# Fitting a nanobody to a hookworm ShKT domain

A binder for this site on the ShKT domain-containing protein of Necator americanus faces a problem of mixed chemistry. Phenylalanines and aliphatic side chains lie close to charged groups, spread over helices and loops. The binder must cover the nonpolar surface without leaving the polar groups stranded.

Target sequence: MIARFCYILLVLTAFANYGTLASFMPECKDFFPSQACRNFDRSTRLCSEPTRRGEAFEICRKTCGLCW

Starting nanobody (VHH): QVQLQESGGGLVQAGGSLRLSCAASGRTSSIYSVGWFRQAPGKEREFVATIFLDDDFTYYTDSVKGRFTISRDNAKNTVYLQMNSLKPDDTAVYYCAADVGGSLRAYRPSAYDYWGQGTQVTVSS

The two are predicted to dock like this:
């Protein structure tokens, strides 16, 4: 009985903390216009190239599906 | 090597116009993008505009959109910054920079491998 209450409280506090942590996450939008991001991906494989993952998240995170 | 030389800076009254030039020499065929930055006294170097030379895609910081235009002349290996409707807040040393590494983070100074020495733009009220 006590363990079930602790589990419920941990889940509730996790949701509360997740909501707080989410307020520090960057917005899910591209830095460049979405068409430019598609062109960059076409010409450089921006969204799938492992060495460009940091760039993809920074400049085209929404277009590359790196956030929602 | 790539060497960059800015020109066209000067003193102008608010509302006036200037055209900056960035002449490139050396291994200019390796240049992927050219950017313009500016630095006012006591401030960090600020991104202004960039042009990607493969498709002529241009990007501007919000404070200059509609007033500044970046362009290039392939035959002269020169990139221009046409600055219209100048404001006192546009006063700065303007630098051009060239990226040969293929970075897409064109608004970051760290994306650029070669830099010019800068040209002063002063806008009086």
């Amino acid at each position: 009985m006590i363990a079930r209450f602790c589990y419920i409280l941990l889940v509730l506090t996790a949701f509360a903390n997740y909501g707080t942590l989410a307020s520090f996450m960057p917005e899910c939008k591209d830095f460049f216009p979405s068409q430019a991001c598609r062109n960059f991906d076409r010409s450089t494989r921006l969204c799938s190239e492992p060495t460009r993952r940091g760039e993809a998240f920074e400049i085209c995170r929404k277009t590359c599906g790196l956030c929602w | 090597q790539v060497q960059l030389q800015e020109s066209g800076g000067g003193l102008v009254q608010a509302g006036g116009s200037l055209r900056l030039s960035c002449a490139a020499s050396g291994r200019t065929s390796s240049i992927y993008s050219v950017g313009w930055f500016r630095q006012a006294p006591g401030k960090e170097r600020e991104f202004v505009a960039t042009i990607f030379l493969d498709d002529d895609f241009t990007y501007y910081t919000d404070s200059v959109k509609g007033r500044f235009t970046i362009s290039r002349d392939n035959a002269k290996n020169t990139v221009y910054l046409q600055m219209n409707s100048l404001k006192p807040d546009d006063t700065a040393v303007y630098y051009c920079a060239a990226d040969v590494g293929g970075s897409l983070r064109a608004y970051r100074p760290s994306a650029y491998d070669y830099w010019g020495q800068g040209t002063q733009v002063t806008v009086s009220s």

All structures and binding outcomes here are computed, and none has been tested by experiment. Residues are numbered sequentially along each chain, without an antibody numbering scheme.

The nanobody begins with CDR2 against the target's phenylalanines and CDR3 reaching both nonpolar residues and the target's Glu55 and Glu58. Each mutant is made from the baseline, meaning the best design so far, and compared with it. Edits are always in the binder.

## The CDR2 and CDR3 contact surface

The first mutant is F52W+F57Y+S103Y+R108L. In CDR2, Phe52 rests on the target's Phe40, and Phe57 on its Phe32, Ala36 and Phe40. In CDR3, Ser103 grazes the target's Glu55, and Arg108 forms a salt bridge with its Glu58. The predicted effect on binding is unfavorable, and the mutant cannot be placed reliably on the target. Larger rings may crowd the interface, and leucine cannot form the salt bridge, but these causes cannot be separated.

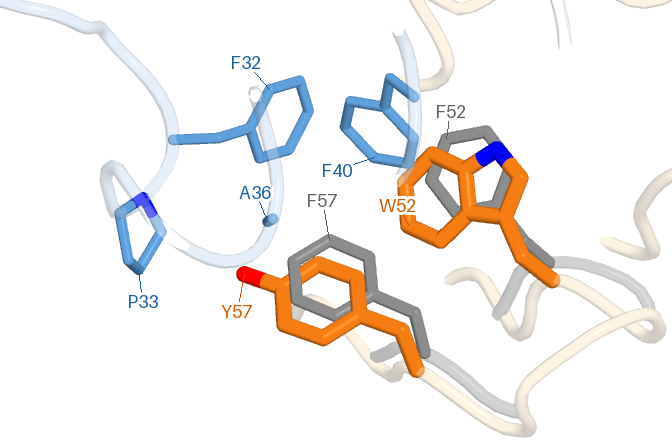
F57Y and F52W near the target's Phe32, Pro33, Ala36 and Phe40, with old side chains gray, new ones orange and target residues blue. Each close-up shows one of several predicted models, with close polar atoms joined by dashes; the text goes by what most predictions agree on, which may be fewer bonds.

Y59R+L104F changes both loops. Tyr59 lies against the target's Phe31 and Phe32. Leu104 nestles among the target's Phe40, Leu46 and Ile59 while its backbone hydrogen-bonds to Glu55. The pair is predicted to leave the binder holding the target much less tightly, with no dependable binding geometry. Either a charge beside the target's rings or extra bulk at 104 could be responsible.

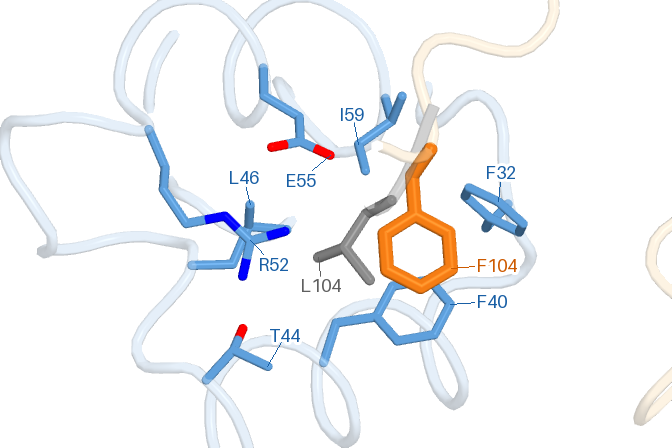
L104F among the target's Phe40, Leu46, Glu55 and Ile59.

Y107P replaces a CDR3 tyrosine that contacts the target's Phe31, Glu58 and Ile59 and hydrogen-bonds to Glu58. Of the two designs, the baseline is the better predicted binder by far. The mutant's position on the target is uncertain. Proline has neither the broad ring nor the hydroxyl, and it constrains the backbone, so packing, hydrogen bonding and loop shape may all suffer.

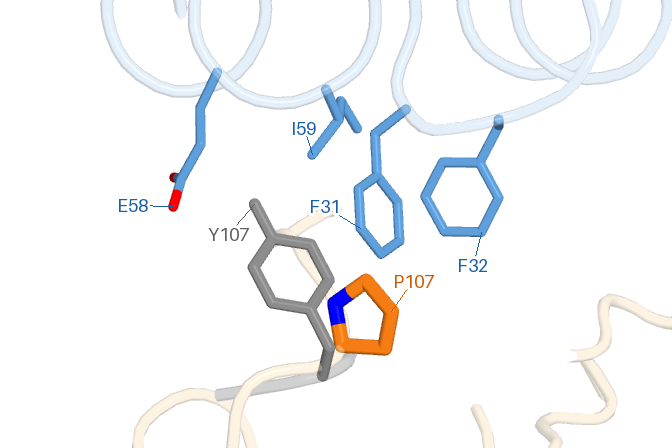
Y107P beside the target's Phe31, Phe32, Glu58 and Ile59.

L104P alters the leucine that sits among the target's Phe40, Leu46 and Ile59 and bonds through its backbone to Glu55. Carrying this edit, the modeled complex appears far less stable than the baseline, and no clear arrangement emerges. Proline is nonpolar, but it has less reach than leucine and no backbone NH to donate, which probably compromises both roles.

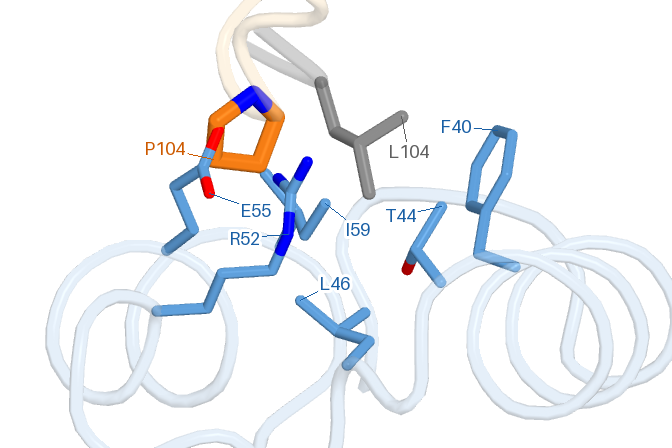
L104P, overlaid on the baseline's pose, near the target's Phe40, Leu46, Glu55 and Ile59.

## The target's glutamates and aromatic patch

R105L edits a CDR3 arginine that lies along the target's Glu55 and Glu58, forming a salt bridge with Glu58 and a hydrogen bond to the backbone of Gly54. With leucine here, predicted affinity rises, and this mutant becomes the baseline. Leu105 gives up the polar bonds but still contacts both glutamates. Exposed salt bridges often yield little once the costs of shedding water and fixing a flexible chain are paid, so leucine may cover the glutamates' methylene groups more cheaply.

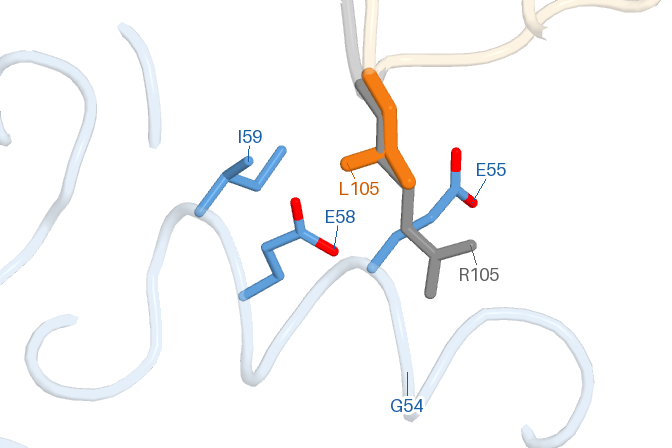
R105L beside the target's Gly54, Glu55, Glu58 and Ile59.

F52G+F57V+Y59H+Y107F changes the aromatic residues together. The binder's Phe52, Phe57 and Tyr59 collectively cover the target's Phe31, Phe32, Pro33, Ala36 and Phe40. Its Tyr107 now meets the target's Phe31, Phe32 and Ile59 and still hydrogen-bonds to Glu58. The computed effect on binding is strongly unfavorable, and the model finds no convincing fit. Lost ring surface and the missing hydroxyl at 107 are plausible causes, though no single edit can be blamed.

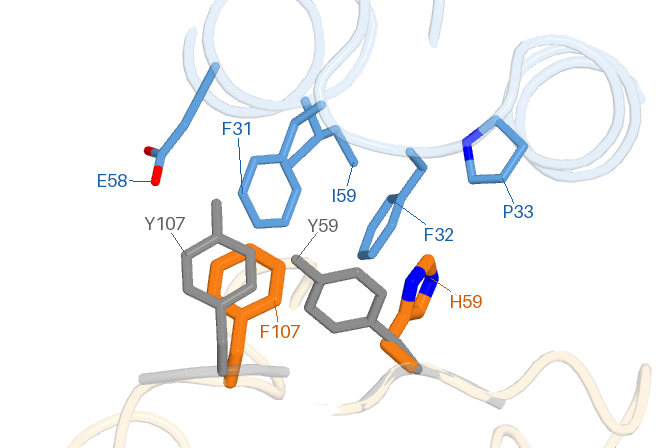
Y107F and Y59H, overlaid on the baseline's pose, near the target's Phe31, Phe32, Glu58 and Ile59.

F57Y+L105I adds a hydroxyl to the ring covering the target's Phe32, Pro33, Ala36 and Phe40, and moves the branch point of the leucine beside its glutamates. The predictions have this mutant binding much less tightly. Ile105 keeps both glutamate contacts, but Tyr57 loses the target's Pro33, and the binder's Tyr107 loses the target's Phe32. These shifts seem small for so large a penalty and explain it only partly.

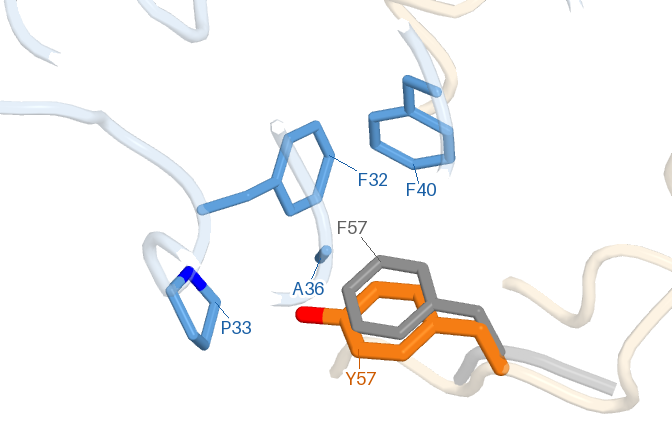
F57Y against the target's Phe32, Pro33, Ala36 and Phe40.

Y59N acts alone on the tyrosine that lies against the target's Phe31 and Phe32. Between mutant and baseline, the computed comparison heavily favors the baseline. The mutant has no well-defined placement. Asparagine can hydrogen-bond but offers little nonpolar surface, which suggests that tyrosine's ring is what matters here.

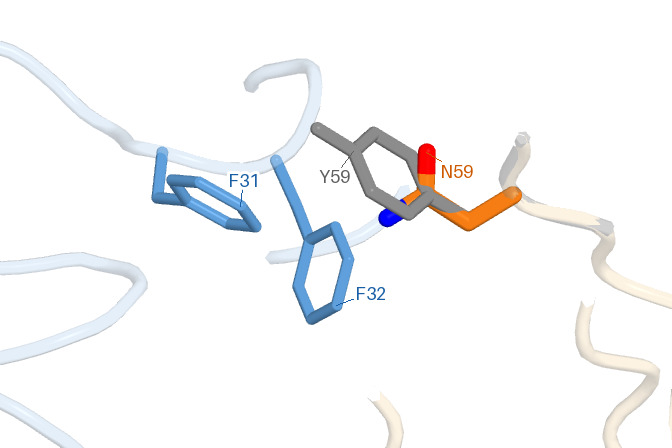
Y59N, overlaid on the baseline's pose, beside the target's Phe31 and Phe32.

Y59S+L104F replaces that same tyrosine together with Leu104, which in this baseline touches the target's Arg52 as well as Phe40, Leu46 and Ile59. The predicted complex is much less stable than the baseline's, and its geometry is unresolved. Losing the ring at 59 could suffice, so the mutant says little about phenylalanine at 104.

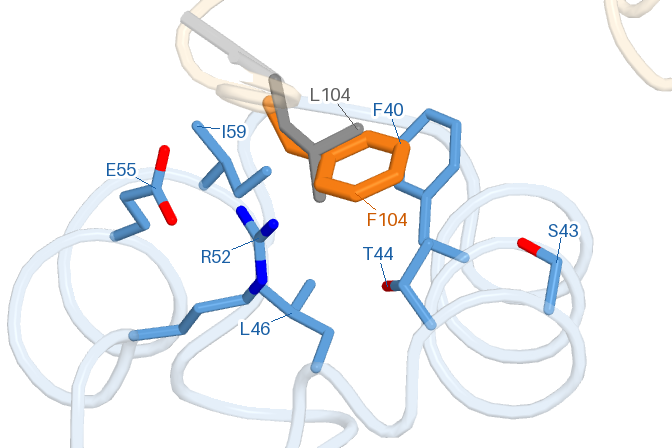
L104F among the target's Phe40, Leu46, Arg52 and Ile59.

In D54S+F57L+L104S+L105F, the first edit changes a CDR2 aspartate that only brushes the target's Ser43. The others replace the ring over the target's Phe32 and Phe40, the leucine in its nonpolar hollow and the leucine beside its glutamates. With these edits, predicted affinity falls steeply, and no trustworthy complex results. Serine probably leaves the hollow underfilled, although the other changes may contribute.

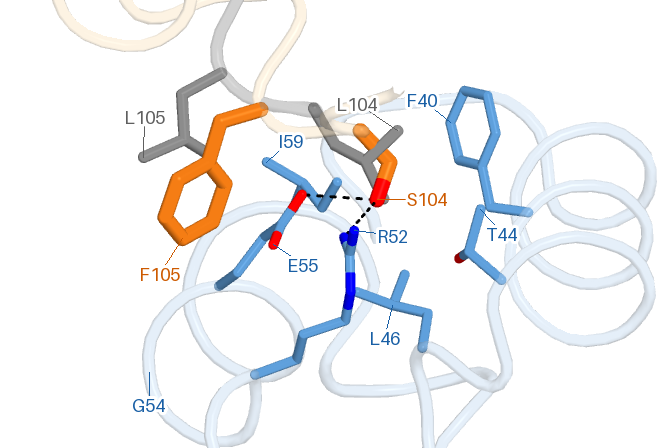
L104S and L105F near the target's Phe40, Leu46, Glu55 and Ile59.

Y59E puts a carboxylate in place of the ring that meets the target's Phe31 and Phe32. Its predicted effect on binding is severely unfavorable, with the binder's placement left in doubt. Glutamate is costly to remove from water, and phenylalanines offer no compensating charge. As with asparagine, the likely problem is a polar group where a broad ring suits the surface.

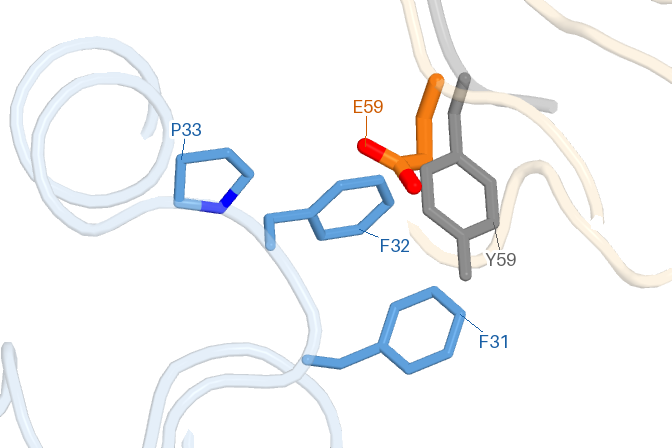
Y59E beside the target's Phe31, Phe32 and Pro33.

## The rim near the target's Phe40 and Ser43

Y32F removes the hydroxyl from a CDR1 tyrosine that makes only glancing contact with the target's Phe40 and Thr44. The edit is expected to leave the binder holding the target about as tightly as before, so the baseline stands. The new phenylalanine has no persistent contact with the target, suggesting that the hydroxyl contributes little.

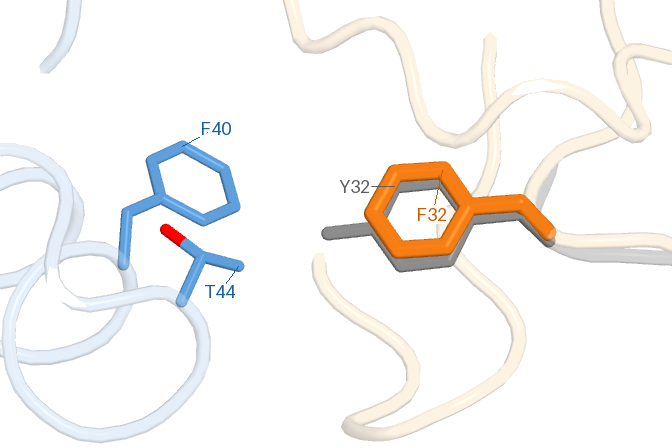
Y32F near the target's Phe40 and Thr44.

Y32F+L53F+D54I+A106G combines that edit with changes at Asp54, which skims the target's Ser43, and at Leu53 in CDR2 and Ala106 in CDR3, neither of which consistently touches the target. Here the better predicted binder is the mutant, and all four edits pass into the baseline.

The binder's Ile54 now rests against the target's Phe40 and Ser43, and its Phe52 gains contact with the target's Phe32. The other edited residues stay off the interface. Replacing a charge with a nonpolar group near the target's Phe40 is a reasonable explanation, but D54I is never tested alone, and the other edits may help shape the loops.

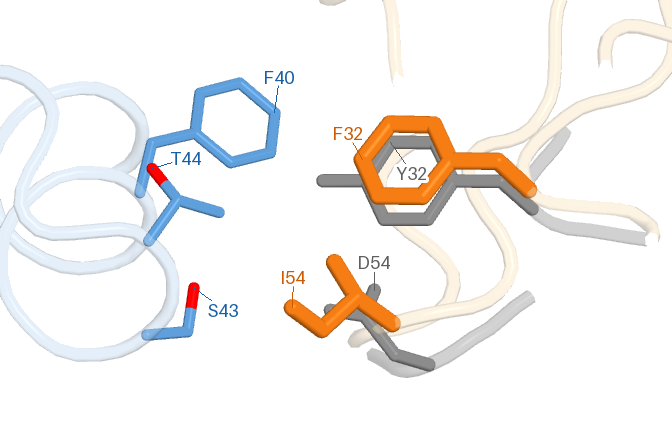
D54I and Y32F near the target's Phe40, Ser43 and Thr44.

I54S+G102P+L104S+L105F changes the new isoleucine against the target's Phe40 and Ser43, a CDR3 glycine whose backbone hydrogen-bonds to the target's Arg52, and the leucines at the hollow and the glutamates. Carrying these edits, the complex appears far less stable in the model, which cannot settle on a binding mode. The serines remove nonpolar surface and proline may distort the loop, but their shares are unknown.

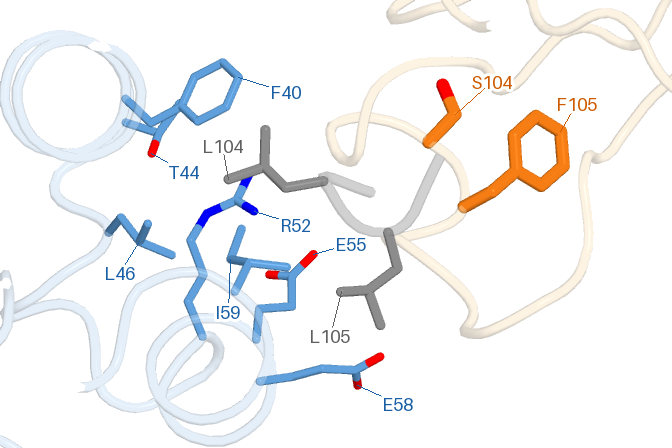
L104S and L105F, overlaid on the baseline's pose, near the target's Phe40, Leu46, Glu55, Glu58 and Ile59.

D55N neutralizes a CDR2 aspartate at the fringe of the target's Asn39 and Phe40. Predicted affinity holds roughly steady, and the edit is not kept. The binder's Asn55 makes fuller contact with the target's Phe40, while its Tyr107 loses packing against the target's Glu58. The changes may offset each other, or both may matter little.

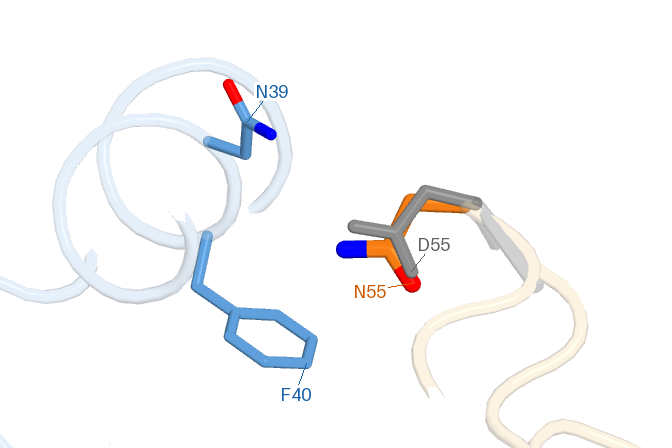
D55N beside the target's Asn39 and Phe40.

## CDR3 and its CDR2 neighbors

I54L+L105F reshapes the side chain against the target's Phe40 and Ser43 and enlarges the one along its Glu55 and Glu58. The computed effect on binding is highly unfavorable. Leu54 keeps isoleucine's contacts, and Phe105 reaches beyond the glutamates to the target's Ile59. However, the binder's Leu104 and Tyr107 both lose that isoleucine, and Tyr107 also loses packing against Glu58. The larger ring seems to gain its contact by displacing its neighbors, though I54L cannot be cleared.

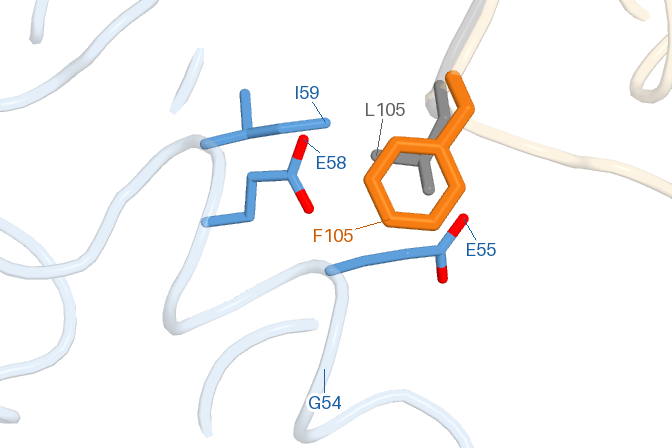
L105F beside the target's Gly54, Glu55, Glu58 and Ile59.

L104S+L105F shrinks the residue among the target's Phe40, Leu46 and Ile59 and enlarges its neighbor at the glutamates. According to the predictions, the binder now grips the target far less tightly, and it has no reliable docked position. This pair is thus damaging without the other edits that accompanied it earlier. Bulk at 105 apparently cannot replace a filled hollow at 104.

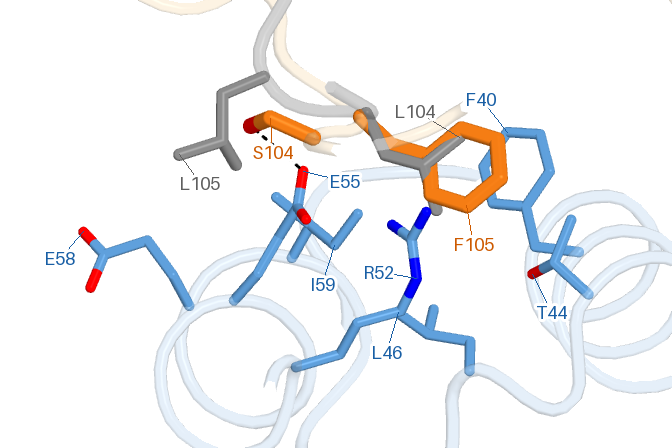
L105F and L104S near the target's Phe40, Leu46, Glu55, Glu58 and Ile59.

D99N+P109R changes two CDR3 residues that have no lasting contact with the target. Of baseline and mutant, the stronger predicted binder is the mutant, which becomes the baseline. Neither new residue touches the target consistently, so contacts do not explain the gain. The more positive loop may suit the target's glutamates, or its conformation may shift, and neither edit is isolated.

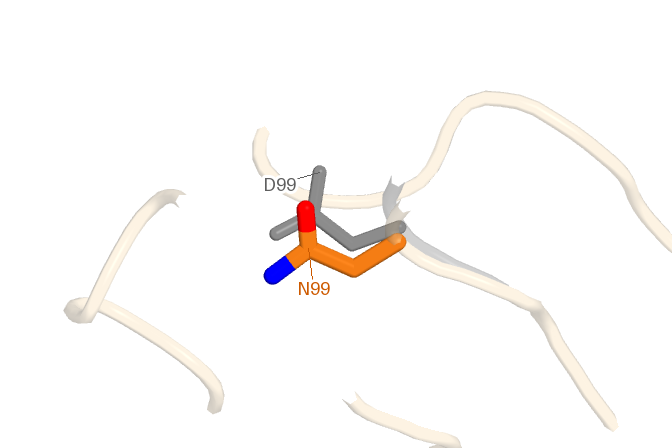
D99N, with no target residue close enough to be drawn.

F57E replaces the ring spanning the target's Phe32, Pro33, Ala36 and Phe40 with an acid. With this edit, the modeled complex appears much less stable than the baseline. Glu57 still reaches the target's Phe32, Ala36 and Phe40 but loses Pro33, and the binder's Tyr107 loses the target's Phe32. The same contacts disappear in F57Y+L105I, suggesting that this patch accommodates a wholly nonpolar ring better than a polar or charged tip.

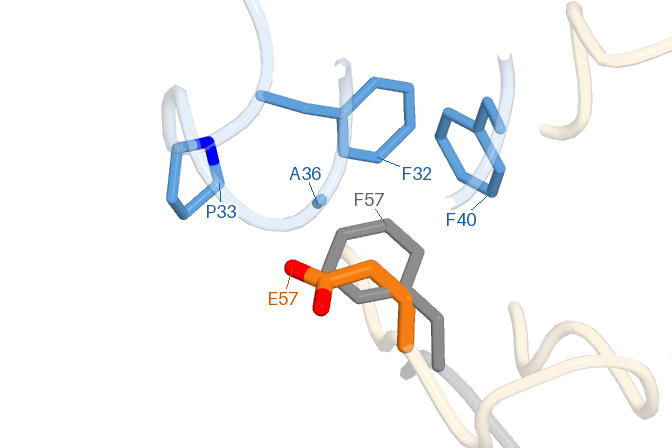
F57E against the target's Phe32, Pro33, Ala36 and Phe40.

## The assembled interface

The best design carries Y32F+L53F+D54I+D99N+R105L+A106G+P109R. It is predicted to bind far better than the starting nanobody, and its interface is modeled with confidence.

Final sequence: QVQLQESGGGLVQAGGSLRLSCAASGRTSSIFSVGWFRQAPGKEREFVATIFFIDDFTYYTDSVKGRFTISRDNAKNTVYLQMNSLKPDDTAVYYCAANVGGSLLGYRRSAYDYWGQGTQVTVSS

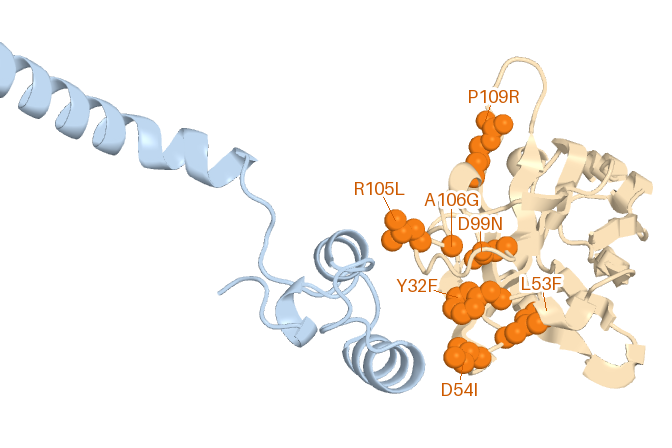
The final complex, with the target pale blue, the binder pale orange and the side chains that differ from the start shown as orange spheres.

The predictions favor a binder that covers the target's nonpolar patch with aromatic rings: Phe52 on Phe40, Phe57 across Phe32, Pro33, Ala36 and Phe40, and Tyr59 on Phe31 and Phe32. The binder's Tyr107 bridges the two chemistries, touching the target's Phe31, Phe32 and Ile59 while hydrogen-bonding to Glu58.

Leucine is the preferred residue at both 104, in the hollow formed by the target's Phe40, Leu46 and Ile59, and 105, along its glutamates. Polar pairing comes from the binder's Gly102 backbone with the target's Arg52, its Ser103 and Leu104 backbone with Glu55, and its Arg108 with Glu58. Isoleucine at 54, beside the target's Ser43, and a more positive CDR3 accompany predicted gains, but only as parts of combined edits.

The clearest changes to avoid are a small polar residue or an acid at 59, an acid at 57, and proline at 104 or 107. Serine or phenylalanine at 104, isoleucine or phenylalanine at 105, and tyrosine at 57 are also suspect, although the evidence against them comes only from combinations.